Nanobody substitutions at a surface of serine acetyltransferase

The target, a bacterial serine acetyltransferase: MNWLNIYKEDLIRYNGHCNVFIRIWLFLYRKCCYENSSIFKVFYKIAFRLWSDRRGLEISTANPIGGGIYLGHAYNITINPNTRIGRNCNIHKGVVIGQENRGVRKGVPTIGNEVWIGINAAIVGNITIGDDVLIAPNTYVNRDIPSHSVVYGNPCIIKHRDCATEDYVSNKI

The starting nanobody: QLQLVESGGGLVQAGGSMRLSCAASRNTYDYPVGWHRQAPGKQRELVAKIMNEYPNYADSVKGRFTISRDNTKNTVYLQMNSLKVEDTAVYYCAAEDSTEEEDYWGQGTQVTVSS

Predicted complex (target, then binder):
Amino acid sequence: MNWLNIYKEDLIRYNGHCNVFIRIWLFLYRKCCYENSSIFKVFYKIAFRLWSDRRGLEISTANPIGGGIYLGHAYNITINPNTRIGRNCNIHKGVVIGQENRGVRKGVPTIGNEVWIGINAAIVGNITIGDDVLIAPNTYVNRDIPSHSVVYGNPCIIKHRDCATEDYVSNKI
Amino acid sequence: QLQLVESGGGLVQAGGSMRLSCAASRNTYDYPVGWHRQAPGKQRELVAKIMNEYPNYADSVKGRFTISRDNTKNTVYLQMNSLKVEDTAVYYCAAEDSTEEEDYWGQGTQVTVSS
């Protein structure tokens, strides 16, 4: 898939309301993810890092997030570089997606499609989050979350809900 | 209550293949369902699990084992290829009900890999 098509998919999620900072960030992000030239790759990676640092966006290009990513209140977002994240996800301010270093859940998360991750939610460890999952603000997630769930609290509580992200994940691609 | 019935175990030579089945009494598509194994004198360990369409494998079996499902039969399969003597264990099917914080376990099926 052409990186321009994926960048366009990202912009669709904002329905014409993507501010200049995020528009440039998305452009640099997608360009860095798919650029193979050693000369241009270095240039875009430096630009991407400098731009990201202005808002503390610690999001690696090693494993590209699926198309249609929406960064809500995009400040202080940290995503482990080995994390896989699907299409049409919302990731909000203060979200941490991190590694567990011990025990049966050692490793990093895998996150499906249409996942809405609220402000300051933390998702940690070798766990799987399915599709159509709403994670409320300030939630701590360290266990598998099936598709069609609403998740909240610390320790987290999981409730089934058909169309869990309806009215939250908008302008899907 | 969710009931799980394993089948397909037995004796196989090293390098061989075997398929385990776990039939559930009701739909488990939204449950993490998979296999754990316990060799004599060792702790039970996760082998593989699947939730929705998302498989997860232990490092020791990646590339050799494949987990899959047939939702019309409420059955999860573990295809075990390139079997090693170290894979010898009792294999238990397990499902996690995250809304009840309960785990459901089958009775186990013996897999023995001979050299």

Numbering runs sequentially along each chain, not by an antibody scheme. The site is mostly loops, including the target's Asn126 to Asp131 and Arg143 to Ser147, with strands alongside. All structures here are modelled, and every statement about binding comes from calculation rather than measurement. Each mutant is compared with its parent, the best design so far.

What does Lys49Tyr, in the nanobody's CDR2, do?

Prediction: Computed binding goes down sharply. Lys49 forms a salt bridge with the target's Asp144, which neutral tyrosine cannot do. The mutant has no reliable placement on the target, so the lost charge pair is only the likely cause.

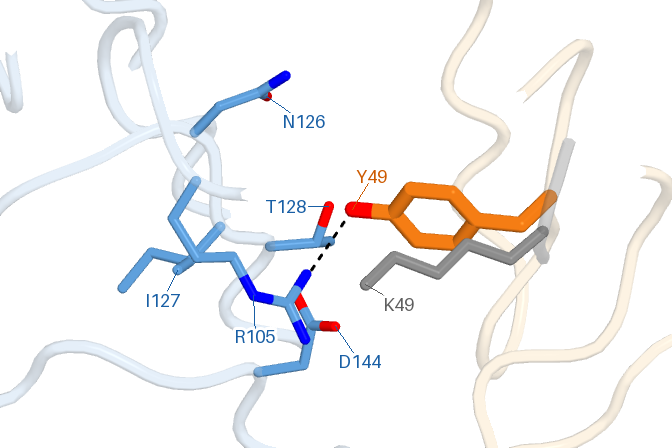
Lys49Tyr near target Asn126 and Asp144, with the old side chain gray, the new one orange and target residues blue. The close-ups each come from a single predicted structure, whose polar contacts are dashed; the description keeps to bonds found in a majority of the models.

How does the smaller, polar Lys49Asn compare?

Prediction: It is expected to reduce affinity greatly, and its binding position is uncertain. Asparagine can donate hydrogen bonds, but pairing with the target's Asp144 seems to call for lysine's charge and reach.

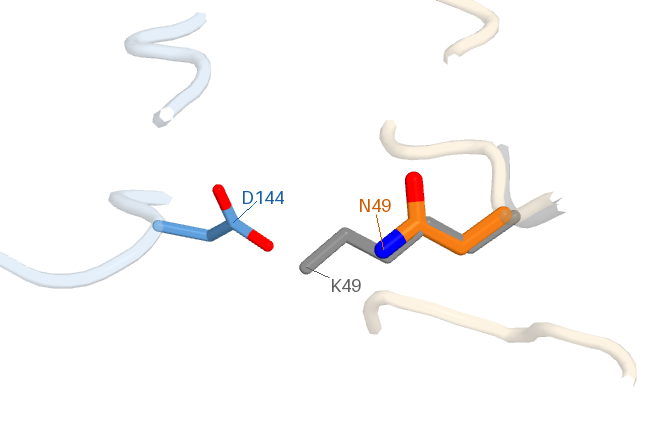
Lys49Asn overlaid on the parent's pose, beside target Asp144.

What about Tyr54Gln + Glu101Gln, spanning CDR2 and CDR3?

Prediction: Predicted binding is much weaker. In the parent, Tyr54 lies against the target's Gly112, Thr128, Gly130 and Asp131 and hydrogen-bonds to that aspartate, while Glu101 forms a salt bridge with target Arg143. The glutamines supply neither ring nor charge. No dependable complex emerges, and either loss could be responsible.

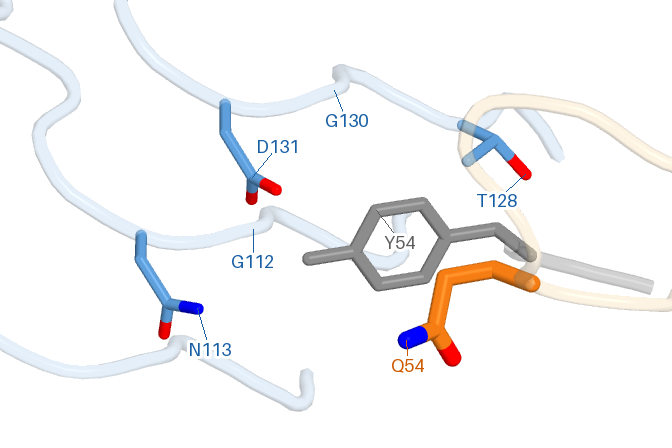
Tyr54Gln overlaid on the parent's pose, with target Gly112, Thr128 and Asp131.

What follows from Pro32Thr, in CDR1?

Prediction: Computed binding goes up substantially, and this mutant becomes the parent. Proline only rests against the target's Asp144, whereas threonine hydrogen-bonds to it, and a hydroxyl plausibly suits a carboxylate better than a nonpolar ring does. Elsewhere, the binder's Asp30 and Glu101 gain packing against target Pro146 and Arg143 respectively, while its Met51 loses touch with target Ile129.

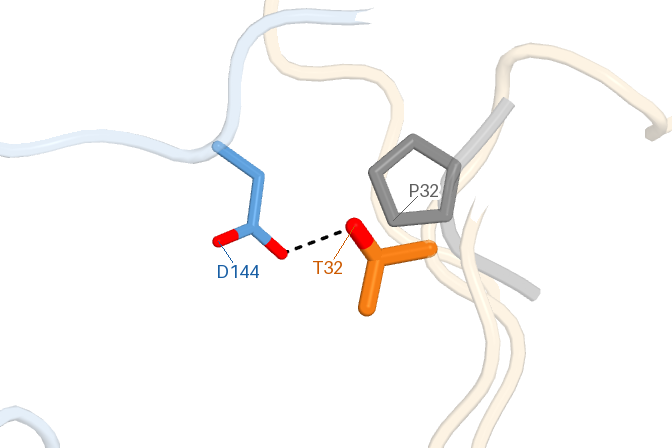
Pro32Thr beside target Asp144.

And Thr99Phe, in CDR3?

Prediction: This substitution is expected to enhance affinity, and it is carried forward. Threonine only grazes the target's Ile158. Phenylalanine lies against Pro146 and the strand residues Ile158, Lys159 and His160, probably covering nonpolar target surface that threonine leaves open. The binder's neighbouring Ser98 also comes to rest on Pro146.

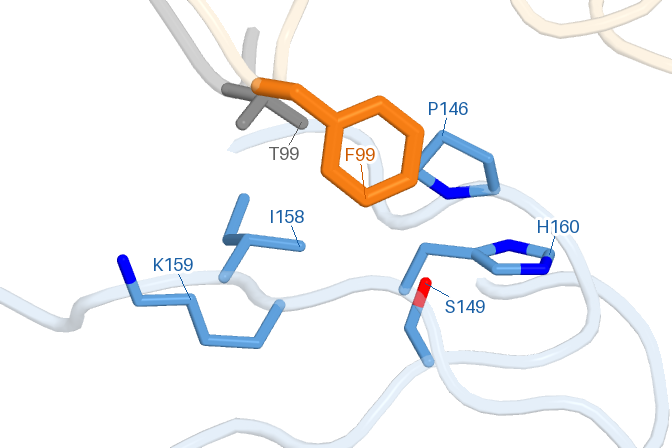
Thr99Phe with target Pro146, Ile158, Lys159 and His160.

Back in CDR1, how does Asp30Leu fare?

Prediction: Predicted binding is far weaker. Asp30 touches the target's Pro146, seemingly a reasonable partner for leucine, yet the mutant cannot be placed with confidence. That contact does not explain so large a loss.

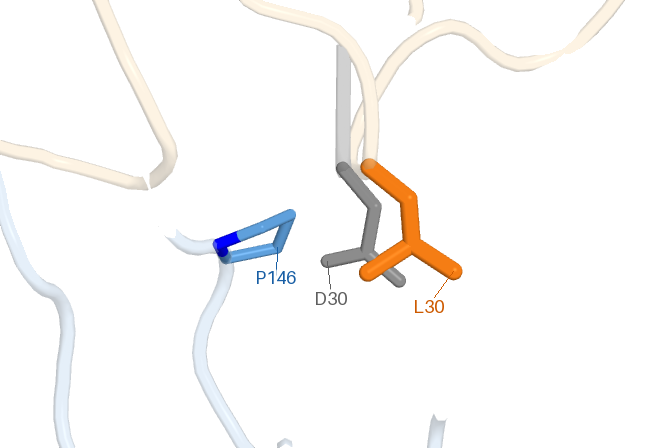
Asp30Leu overlaid on the parent's pose, near target Pro146.

What happens with Met51Leu + Asn56Lys, both in CDR2?

Prediction: Computed binding goes up, and both substitutions join the parent. Leu51 keeps methionine's contacts with target Thr128, Asp144 and Pro146, giving up Ile145. Asn56 hydrogen-bonds only to the target's Asn126. The longer lysine also bonds to Thr110 and the backbone of Val108, and lies along Thr110, Asn126 and Ile127. This wider reach may account for the gain, but neither substitution is tested alone. The binder's Thr32 also gains packing against target Asp144, while its Glu96 comes close to that like charge.

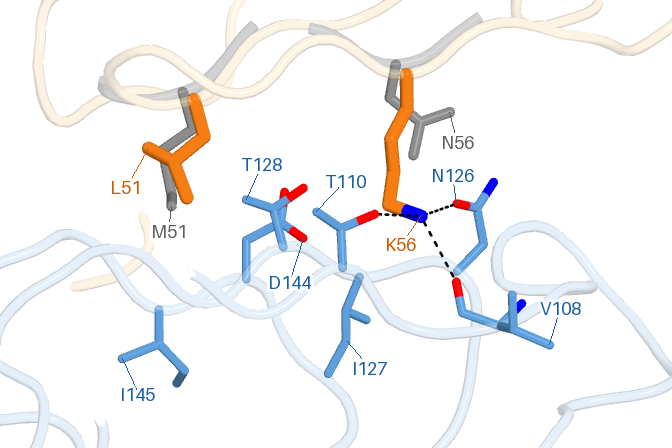
Met51Leu + Asn56Lys among target Val108, Thr110, Asn126, Thr128 and Asp144.

What does Tyr54Ser do to this parent?

Prediction: Expected affinity falls steeply. Serine just brushes the target's Thr128, losing the ring's broad packing and the hydrogen bond to Asp131. Glycines 112 and 130 leave target backbone accessible to a flat ring, and serine is probably too short to cover it. The binder's Lys49 also loses a hydrogen bond to the backbone of target Asn126.

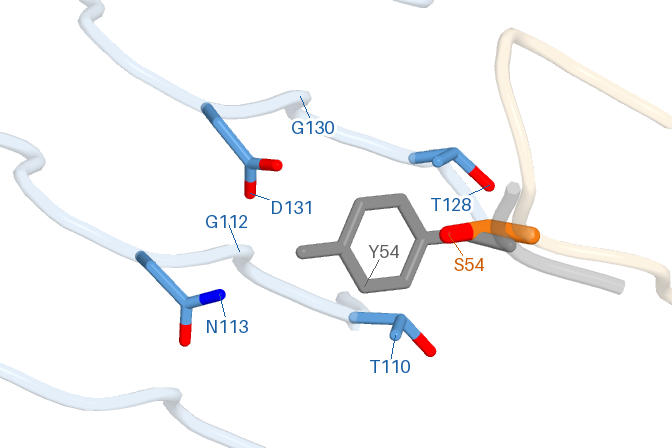
Tyr54Ser with target Gly112, Thr128, Gly130 and Asp131.

Where does Leu51Trp + Ser98Lys lead?

Prediction: Computed binding drops a long way, with no trustworthy bound arrangement. Leu51 sits against the target's Thr128, Asp144 and Pro146, and Ser98 in CDR3 makes backbone-mediated hydrogen bonds with target Arg143 and Asp144. Both replacements are larger and may crowd these loops, and lysine could be repelled by Arg143. Their effects cannot be separated.

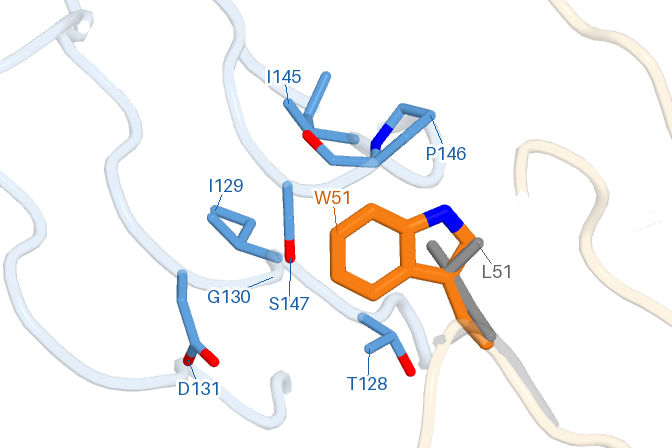
Leu51Trp overlaid on the parent's pose, near target Thr128, Ile145 and Pro146.

What of Lys49Ile + Leu51Ile?

Prediction: The pair is expected to reduce affinity markedly, and the binding geometry is unresolved. Ile49 can replace neither the salt bridge to target Asp144 nor the bond to the Asn126 backbone, which fits the other Lys49 mutants. Ile51 branches nearer the main chain than leucine and may fit differently, but its share is unknown.

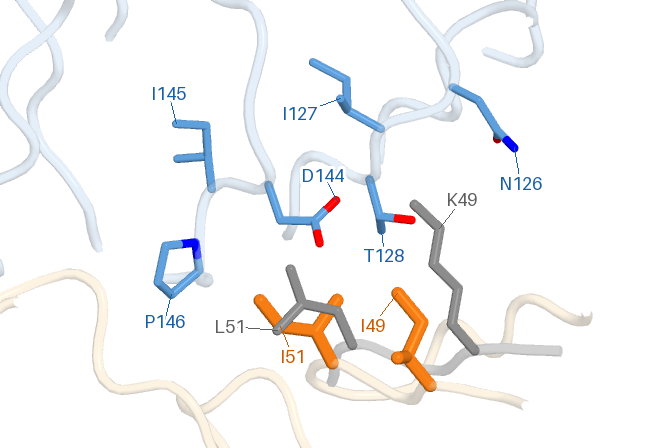
Lys49Ile + Leu51Ile with target Asn126, Thr128, Asp144 and Pro146.

How does a different ring, Tyr54Trp, perform?

Prediction: Predicted binding is weaker. Tryptophan still hydrogen-bonds to the target's Asp131 and keeps most of the packing, exchanging Gly130 for Asn113. The larger ring may match this patch less closely, though the contacts change little.

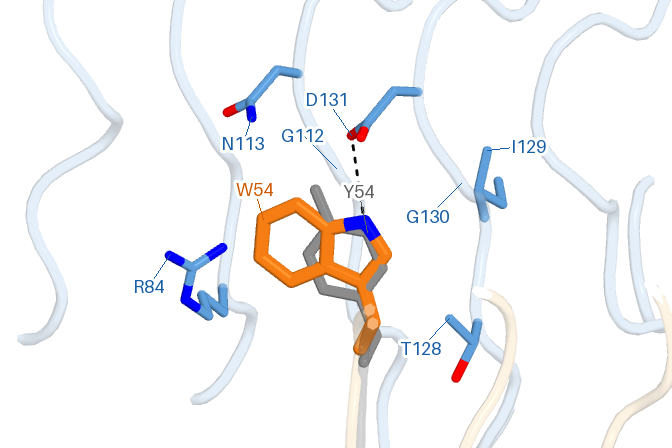
Tyr54Trp with target Gly112, Asn113, Thr128 and Asp131.

What comes of Asn52Asp + Tyr54Phe, in CDR2?

Prediction: Computed binding goes down heavily. Asn52 hydrogen-bonds to both the side chain and backbone of target Ser147, and aspartate keeps only the side-chain bond. Phe54 touches the target's Gly112 and Thr128 but loses Gly130 and Asp131, and the binder's Asp30 leaves target Pro146. Added negative charge near an acidic part of the target may also contribute.

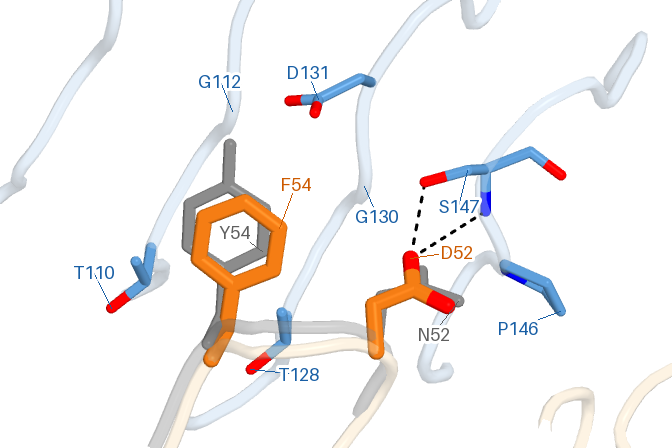
Asn52Asp + Tyr54Phe with target Gly112, Thr128, Asp131 and Ser147.

What does a positive charge, Tyr54Arg, bring?

Prediction: Much weaker binding is predicted. Arginine forms a salt bridge with the target's Asp131 and still meets Gly112 and Thr128, but packing against Gly130 and Asp131 disappears, as does that of binder Lys56 against target Asn126. A charge pair apparently cannot stand in for the aromatic ring.

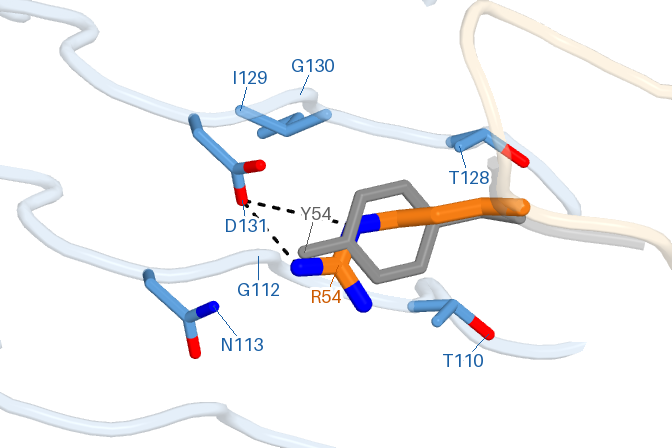
Tyr54Arg near target Gly112, Thr128, Gly130 and Asp131.

And Tyr54Phe by itself?

Prediction: It is expected to reduce affinity. The ring keeps its packing partners but has no hydroxyl to bond with target Asp131, suggesting that this bond matters. The binder's Thr32 and Lys56 also lose some packing. The decline is smaller than with Asn52Asp included, which points to an added cost from that substitution.

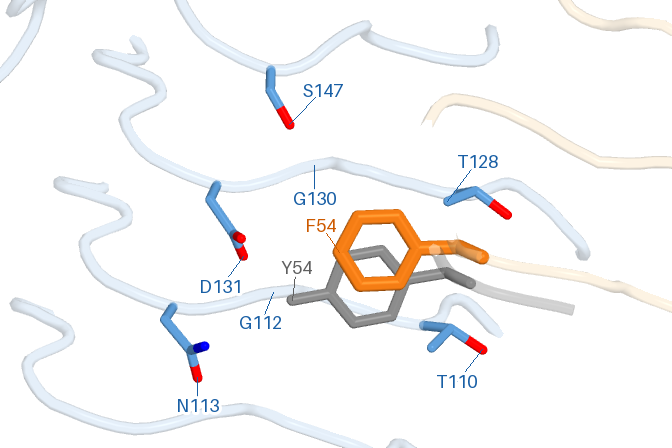
Tyr54Phe beside target Gly112, Thr128, Gly130 and Asp131.

What is the effect of Asp30Trp?

Prediction: Computed binding goes down. Tryptophan trades aspartate's contact with the target's Pro146 for His148 and His160. Both hydrophobic replacements here rank below aspartate, perhaps reflecting a preference for a small polar residue, but the contacts leave the reason open.

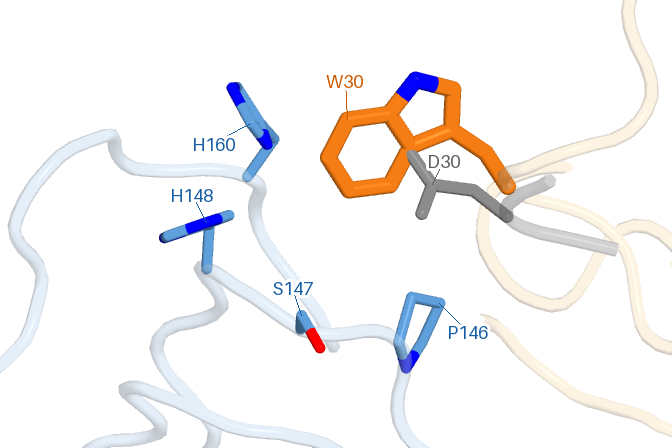
Asp30Trp with target Pro146, His148 and His160.

The best design in the series carries Pro32Thr + Met51Leu + Asn56Lys + Thr99Phe. Its interface is modelled with confidence, and its predicted binding is far stronger than that of the starting nanobody.

Its sequence: QLQLVESGGGLVQAGGSMRLSCAASRNTYDYTVGWHRQAPGKQRELVAKILNEYPKYADSVKGRFTISRDNTKNTVYLQMNSLKVEDTAVYYCAAEDSFEEEDYWGQGTQVTVSS

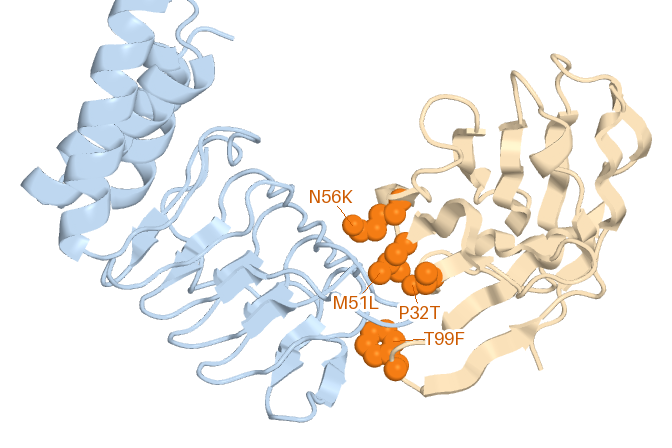
The whole final complex, with the target pale blue, the binder pale orange and side chains that differ from the start as orange spheres.

What, then, does this target want from a binder? The predictions favor surrounding its Asp144 with a long positive side chain at binder position 49 and a small hydrogen-bond donor at 32. At 54 they favor tyrosine, whose ring covers the target's Gly112, Thr128 and Gly130 while its hydroxyl reaches Asp131. At 99 they favor an aromatic ring against target Pro146 and the adjacent strand.

On the binder, Leu51 and Lys56 are favored as a pair, and Asp30 is best retained. So are Asn52, Ser98 and Glu101, which meet the target's Arg143 to Ser147 loop, although their evidence comes only from double mutants. The predictions argue against removing the charge at 49, giving up the ring or hydroxyl at 54, enlarging 51 and 98 together, and placing a bulky hydrophobic residue at 30.